The target is a cyclophilin-like fold protein from an uncultured Bartonella sp.

Target sequence: MSAQTPSKDRQQNTITVVFLDDNKTCPIKLDDSKQARAFLKLLPLELSLSDFNGTEKIATLPKKLSLDEEPEGFEPKRGDVTYYIPWGNLAIFYKDFRYSEHLVHLGKLGDCMDNFPTGNNISIRIEAD

Starting binder: NDFDSDEEFNKILKKAKEKFGLEFQEKVIDHIMNEYGIPKQDVMALMRQMDGAKPPEMKEVMKEFAKENGIDYDTFKKDMKEFLEKLLQ

The predicted pose of the binder on its target:
């Protein structure tokens, strides 16, 4: 029994990105969604993110996420943490991009976009809190 | 040039997407890589730009891709149409 009033019926899920080059950290605020919970179950992960399309960093996940139904797609914004169904990859956007039909939103990266320079590969570890 | 058949190309493309679902992109990427020797990542970028694009946008994206890779657009479109027709047989 908690004397503390939970702020909501559901707790926010925040996970941590560790940048392996300099050990700086950055939070990801996960969506309250089945897709984000499926992603959470894969943690911890070490990923080598590659620059893609000049808009995002990507890495293939070791396991495809289980999805109940096909998502409607969305228009990603800088800081979005996403999953691209056709390739089974994580995509973290450092620039806005146009509507993508098979893109799935997982969460939002905190204020650390300086760690996502255009062109560079980035080694990270993502950890549950 | 011979395309009054932008509509015909778009119809064939739609049929192939419906038939192959999530495998559609892999089939197209493999074809373009093998036919033109273009790196996989660049072809993947094309497919990401095409995903959810409307017909005028798709045409613009294909033209820019052809230009960036030194390919004649009309030849590229004809090749893609023929490839997709074979997939649908």
């Amino acid at each position: 029994m908690s004397a503390q009033t939970p702020s909501k019926d559901r707790q926010q899920n925040t996970i941590t990105v560790v940048f392996l080059d300099d050990n700086k950290t950055c939070p990801i605020k996960l969506d309250d969604s089945k897709q984000a919970r499926a992603f959470l179950k894969l943690l911890p992960l070490e990923l080598s993110l590659s620059d893609f399309n000049g808009t995002e960093k990507i890495a293939t996940l070791p396991k495809k996420l289980s999805l109940d139904e096909e998502p409607e797609g969305f228009e990603p914004k800088r800081g979005d943490v996403t999953y691209y169904i056709p390739w089974g990859n994580l995509a973290i956007f450092y620039k806005d991009f146009r509507y993508s039909e098979h893109l799935v939103h997982l969460g939002k990266l905190g204020d650390c976009m300086d760690n996502f320079p255009t062109g560079n590969n980035i080694s990270i570890r993502i950890e549950a809190d | 040039n011979d395309f009054d058949s932008d509509e015909e190309f778009n119809k064939i493309l739609k049929k192939a997407k419906e038939k192959f679902g999530l495998e559609f992109q892999e089939k197209v990427i493999d074809h373009i890589m093998n036919e033109y020797g273009i790196p996989k990542q660049d072809v993947m970028a094309l497919m990401r730009q095409m995903d959810g694009a409307k017909p005028p946008e798709m045409k613009e994206v294909m033209k820019e891709f052809a230009k960036e890779n030194g390919i004649d657009y009309d030849t590229f479109k004809k090749d893609m149409k023929e490839f997709l027709e074979k997939l649908l047989q």

None of these binders was made or tested; all structures and binding effects are predictions.

## Step 1: A45M

With A45M, the binder's predicted engagement with the target was preserved. On helix 3, methionine lay against target F52 just as alanine had, finding no new partner. The starting design remained the running best.

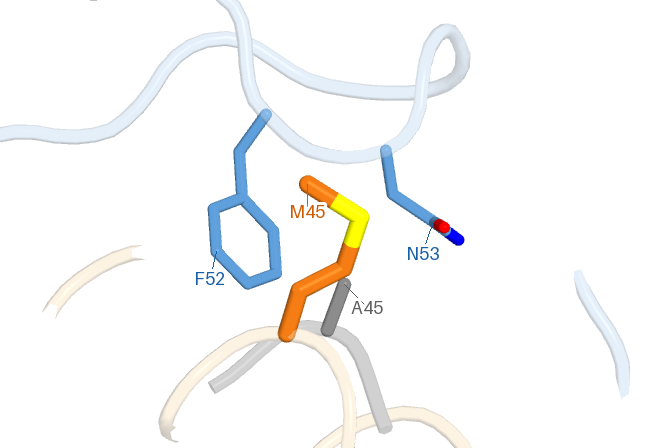
A45M near target F52 and N53, with the old side chain gray, the new one orange and target residues blue. Only one of the repeated predictions is pictured each time, with dashes for its possible hydrogen bonds; the text follows the consensus of the predictions, so the two can differ.

## Step 2: L22I, Q25N, D51V

With L22I, Q25N and D51V, predicted binding came out far weaker than for the running best. On helix 2, L22 had touched target I85 and Q25 had hydrogen-bonded to target Y84 and W87; the binder's loop residue D51 had bonded to target Y84 and H102. The variant could not be placed reliably, leaving the cause unresolved.

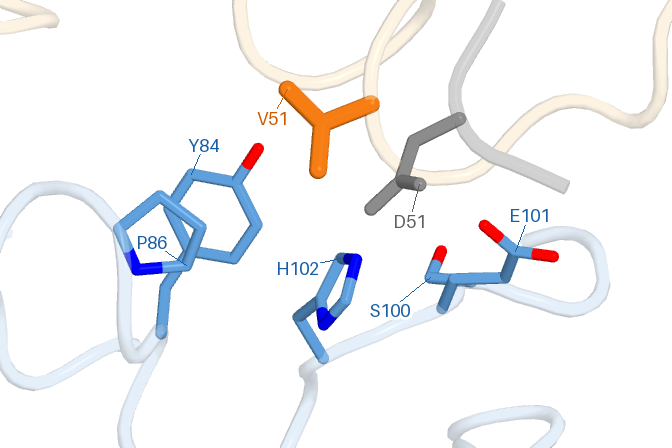
D51V with target Y84, P86, S100, E101 and H102.

## Step 3: D51K

The computed verdict on D51K was a large loss, again without a reliable bound structure. Lysine might have suited nearby target E101, but it removed the short carboxylate that bonded to target Y84 and to the side chain and backbone of H102. Those bonds probably mattered more than relieving charge repulsion.

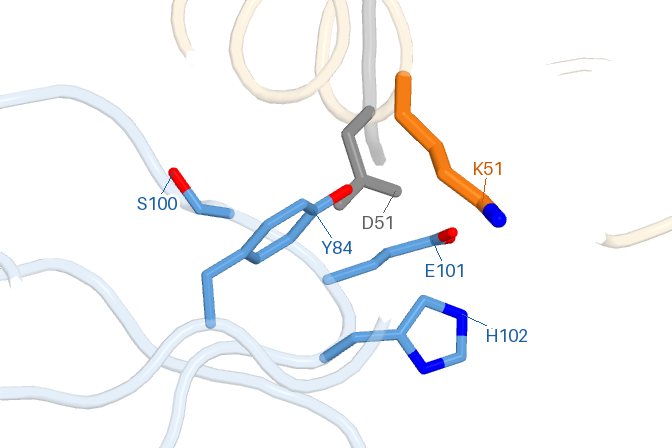
D51K with target Y84, S100, E101 and H102.

## Step 4: R48F

Taken on its own, R48F appeared to favor binding in the model. The helix 3 arginine had touched target F52 and Y84 and formed a salt bridge with E56. Phenylalanine gave up the bridge but reached target N53, W87, F93, F97 and S100 as well. A flat, nonpolar ring likely suited this aromatic pocket better than a charged chain. This became the running best.

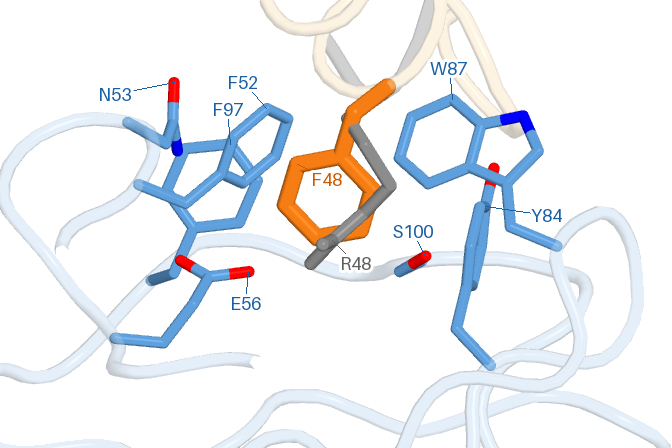
R48F among target F52, N53, E56, Y84, W87, F97 and S100.

## Step 5: Q25E

Carrying Q25E, the binder was predicted to bind much like the running best. Glutamate, similar in shape to glutamine, kept the hydrogen bonds to target Y84 and W87. Binder D51 traded its bond to target Y84 for bonds to S100 and the E101 backbone. Q25 was retained.

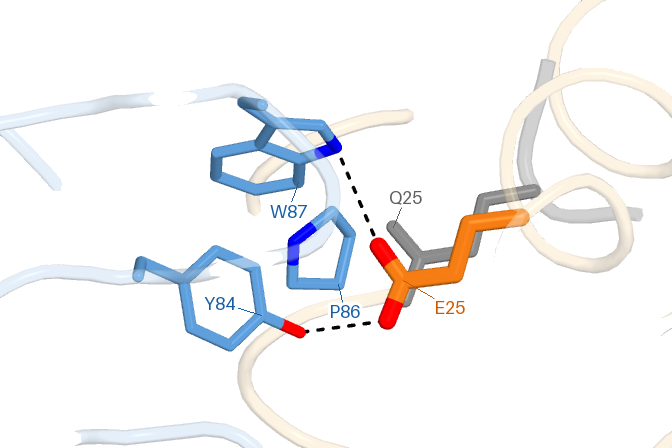
Q25E with target Y84, P86 and W87.

## Step 6: L22E, D51N, G52D

For L22E, D51N and G52D, predicted binding deteriorated sharply, and no dependable complex emerged. The changes put a charge where leucine had met target I85, neutralized binder D51, and added an acid at a loop position that had grazed target Y99 and E101. Any of these could have contributed.

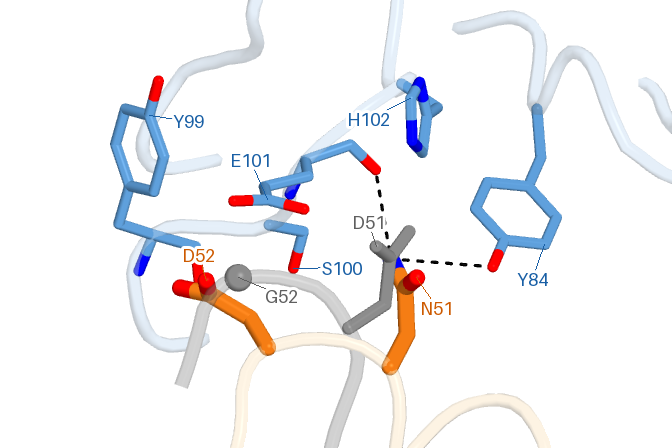
D51N and G52D with target Y84, Y99, S100, E101 and H102.

## Step 7: L22Y

L22Y was expected to leave engagement essentially intact. Tyrosine kept the contact with target I85, touched H102 and hydrogen-bonded to E70. The site evidently had room for a ring, but the additions brought no clear benefit, and L22 stayed.

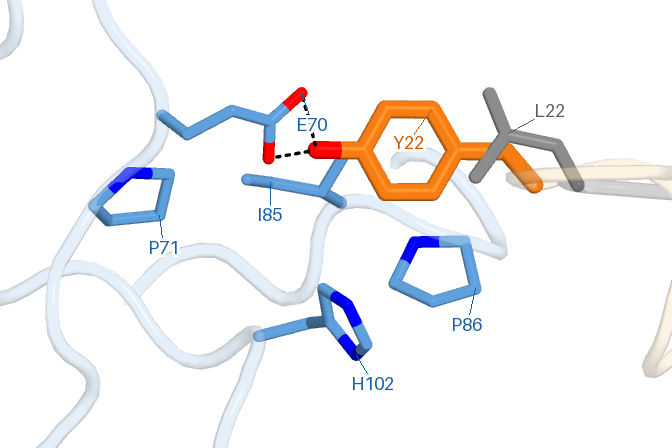
L22Y with target E70, P71, I85, P86 and H102.

## Step 8: A45V

With A45V, modelled binding came out stronger than for the running best. Valine kept alanine's contact with target F52 and added N53. Its compact, branched shape may have filled space that methionine had not, although methionine was tried before R48F. The change was carried forward.

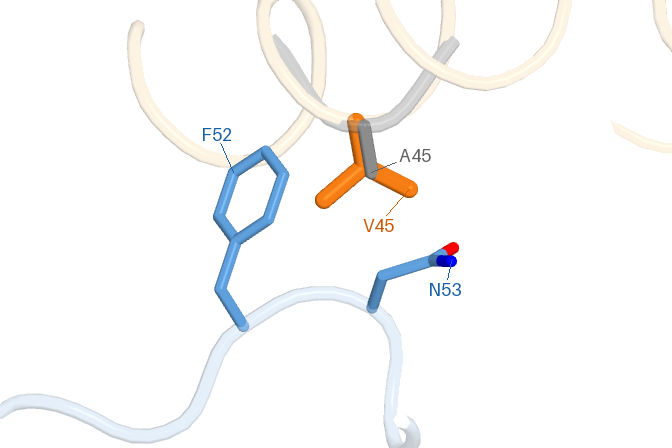
A45V beside target F52 and N53.

## Step 9: Q25H, I29V, V45A

Q25H, I29V and V45A together were computed as a loss. Histidine still lay against target P86 and W87 but lacked glutamine's hydrogen bonds. On helix 2, V29 sat closer to target W87, while A45 lost N53. Undoing the previous gain plausibly explained some of the drop.

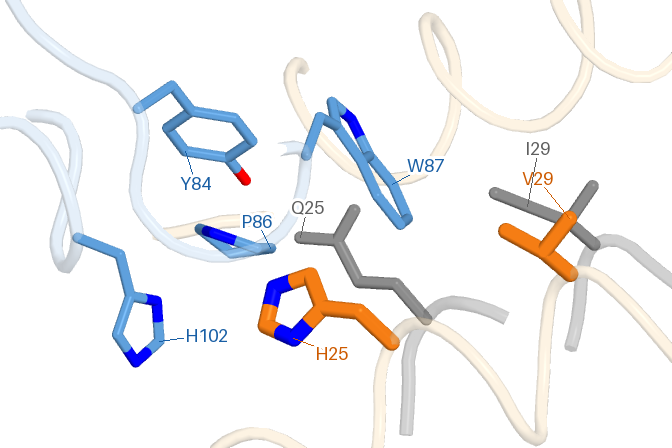
Q25H and I29V with target Y84, P86, W87 and H102.

## Step 10: E26K

By itself, E26K appeared binding-neutral in the prediction. Neither side chain at this helix 2 position held a lasting contact with the target, which may be why reversing the charge mattered little. The running best was unchanged.

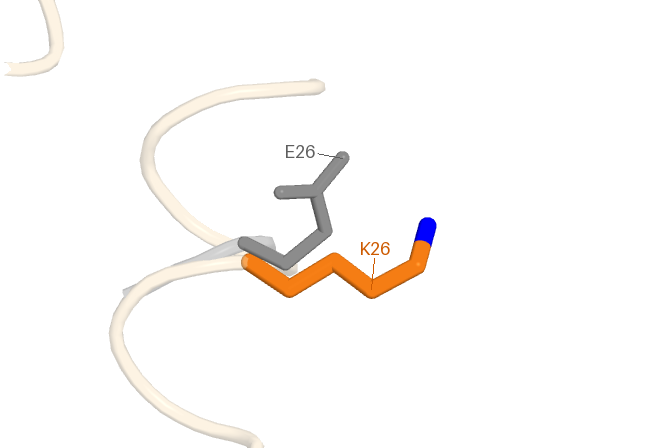
E26K, with no target residue near enough to show.

## Step 11: F48Y

Carrying F48Y, the binder was predicted to be weaker than the running best. Tyrosine hydrogen-bonded to target E56 and, through its backbone, to R98, but lost contact with F93 and S100. Accommodating the hydroxyl may have shifted the ring from its better fit.

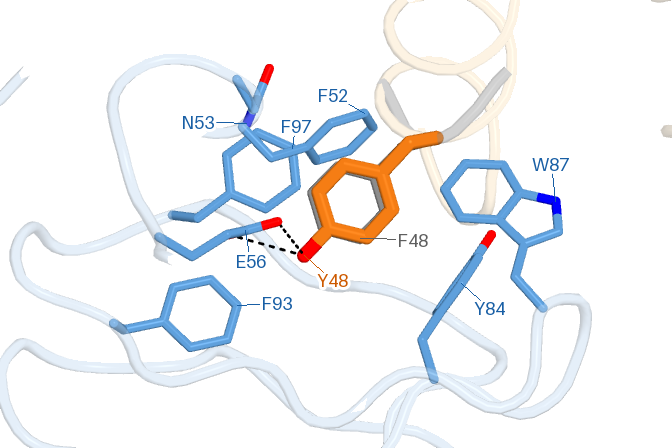
F48Y among target F52, N53, E56, Y84, W87, F93 and F97.

## Step 12: Q25E, I29A, V45G

For Q25E, I29A and V45G, computed binding fell steeply. E25 kept its hydrogen bonds and A29 touched target W87, but G45 only grazed F52. Along helix 3, M44 lost target F52, F48 lost N53, and Q41 lost its bond to the backbone of target D51. Since Q25E had been tolerated earlier, glycine, which lacks a side chain and destabilizes helices, was a likely though unproven cause.

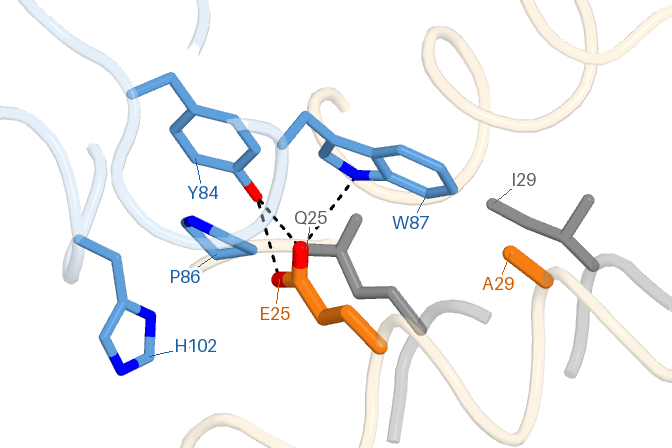
Q25E and I29A with target Y84, P86, W87 and H102.

## Step 13: L22Q, D51Q, E57I

L22Q, D51Q and E57I were expected to impair engagement severely. Q22 only brushed target I85, and Q51 made none of aspartate's bonds to target Y84 and H102. Position 57, on helix 4, remained marginal to target R98. The lost contacts at 22 and 51 could both have mattered.

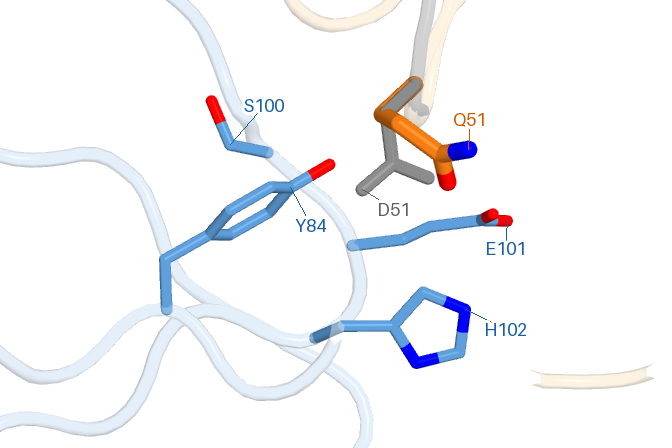
D51Q with target Y84, S100, E101 and H102.

## Step 14: F48R

With F48R, predicted binding came out far weaker than for the running best. Arginine restored the salt bridge to target E56 but lost N53, F93, F97 and S100. As in step 4, filling the pocket seemed worth more than pairing charges.

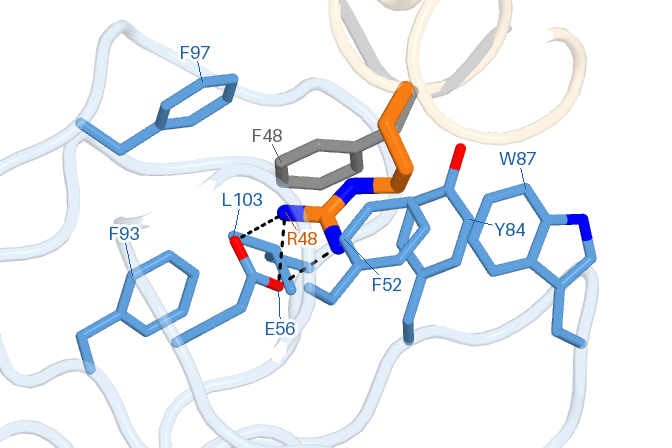
F48R among target F52, E56, Y84, W87, F93, F97 and L103.

## Step 15: E26K, I29K, V61I

The computed verdict on E26K, I29K and V61I was a gain. K29 lay against target W87, which isoleucine had only grazed; lysine's long chain can rest on an aromatic face. K26 sat near the like-charged target K64, and I61 on helix 4 stayed marginal to target R98. Binder Q25 switched its hydrogen bonding from target Y84 and W87 to H102, while the M44 backbone bonded to W87 and F48 lost that residue. E26K alone had been neutral, but no single change could be credited. The set became the running best.

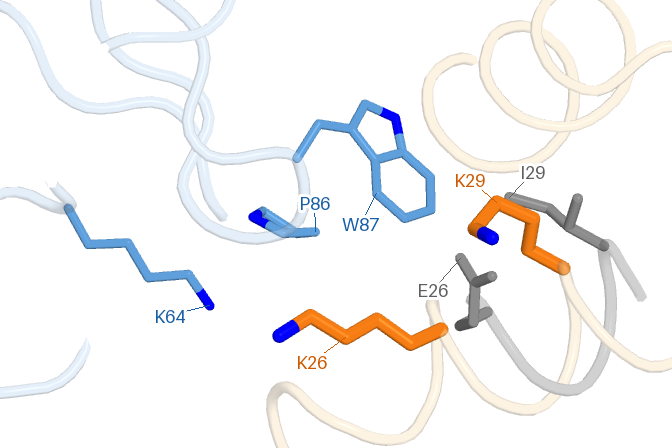
E26K and I29K with target K64, P86 and W87.

## Step 16: F48M

On its own, F48M appeared to disfavor binding strongly in the model. Methionine kept target F52, Y84 and F97, reached L103 and made a backbone bond to S100, but lost N53, E56 and F93. Being nonpolar was apparently insufficient without the ring's breadth and rigidity.

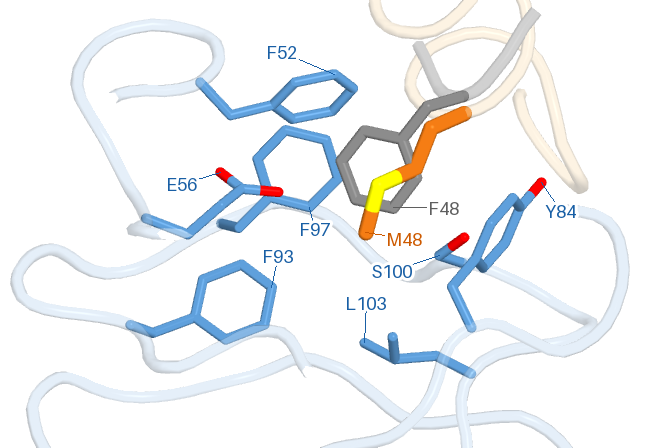
F48M among target F52, E56, Y84, F93, F97, S100 and L103.

## Step 17: A53E

Carrying A53E, the binder was predicted to be weaker than the running best. The loop alanine had hardly reached target R98, whereas glutamate formed a salt bridge with it. However, binder D51 no longer lay against target Y84, suggesting that the new pairing disturbed the loop.

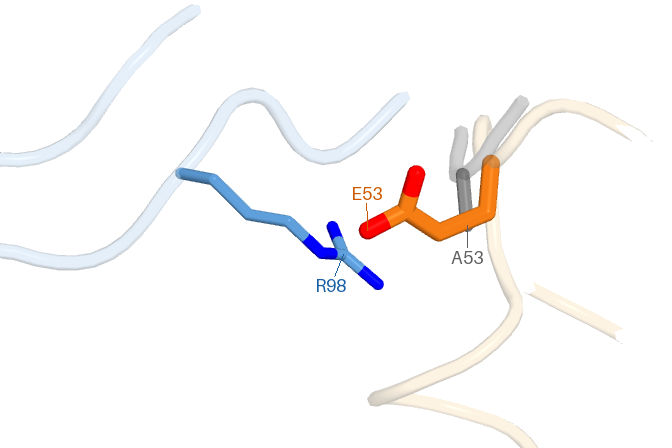
A53E beside target R98.

## Step 18: L22K, K29R, M50F

For L22K, K29R and M50F, predicted binding deteriorated badly. K22 lost target I85 and H102, R29 lost W87, and F50 on helix 3 only skimmed R98, as methionine had. Binder Q25 also lost target W87 and H102 while regaining Y84. Helix 2 seemed to have loosened its hold, though the changes were not separated.

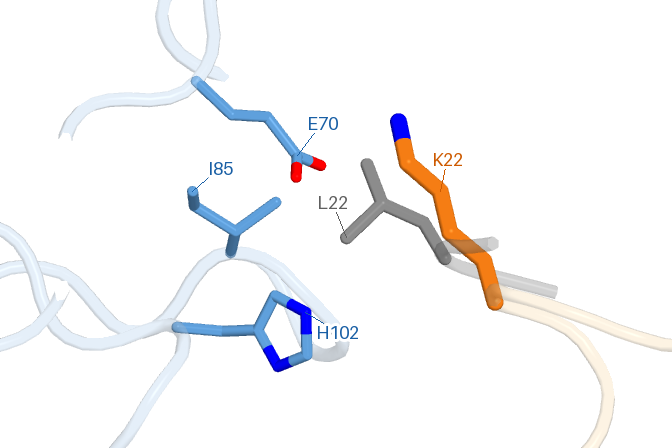
L22K with target E70, I85 and H102.

## Step 19: K26V, K29L, D51F

K26V, K29L and D51F were expected to impair engagement greatly. V26 removed the like charge near target K64, and L29 still touched W87. F51 lay against target E101 and bonded to it backbone to backbone, but lost aspartate's bonds to Y84 and H102. That loss was the likeliest cause, consistent with the other replacements at 51.

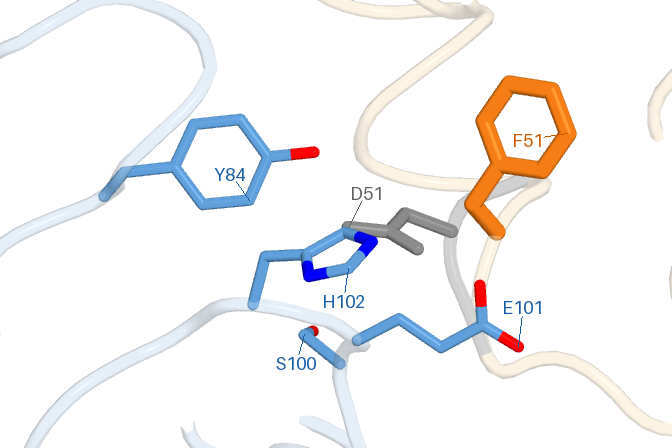
D51F with target Y84, S100, E101 and H102.

## What the predictions favor

The best design overall came from step 15. It carried E26K, I29K, A45V, R48F and V61I, and its predicted binding was far better than that of the start.

Final binder: NDFDSDEEFNKILKKAKEKFGLEFQKKVKDHIMNEYGIPKQDVMVLMFQMDGAKPPEMKEIMKEFAKENGIDYDTFKKDMKEFLEKLLQ

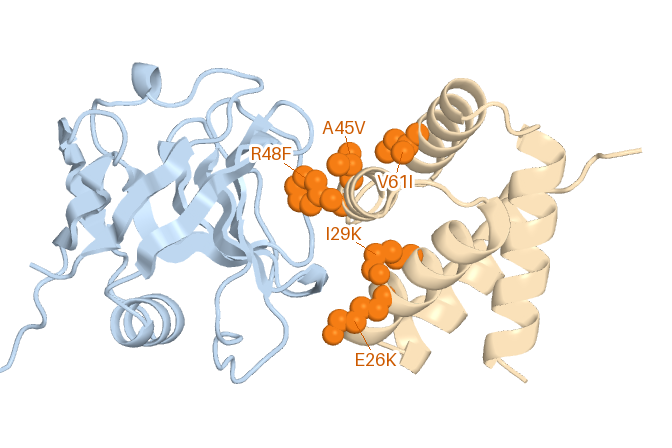
The final complex, with the target pale blue, the binder pale orange and side chains that differ from the start as orange spheres.

The predictions favored phenylalanine at binder position 48, in the pocket lined by target F52, Y84, F93 and F97; tyrosine did worse, and arginine and methionine much worse. They also favored aspartate at 51, bonding to target Y84 and H102. Every variant replacing it fared far worse, although only lysine was tried alone.

Around these, the preferred design had a compact valine at 45 against target F52 and N53, a largely nonpolar side chain at 22 against I85, and glutamine at 25 beside P86, W87 and H102, where glutamate had also been tolerated. Lysine at 29, resting on target W87, was supported only as part of a set. Binder Q41, M44, M47 and Q49 also contacted the target but were never varied.

The predictions argued against trading these contacts for salt bridges to target E56 or R98 and, less directly, against glycine at 45 or a charged or small polar side chain at 22.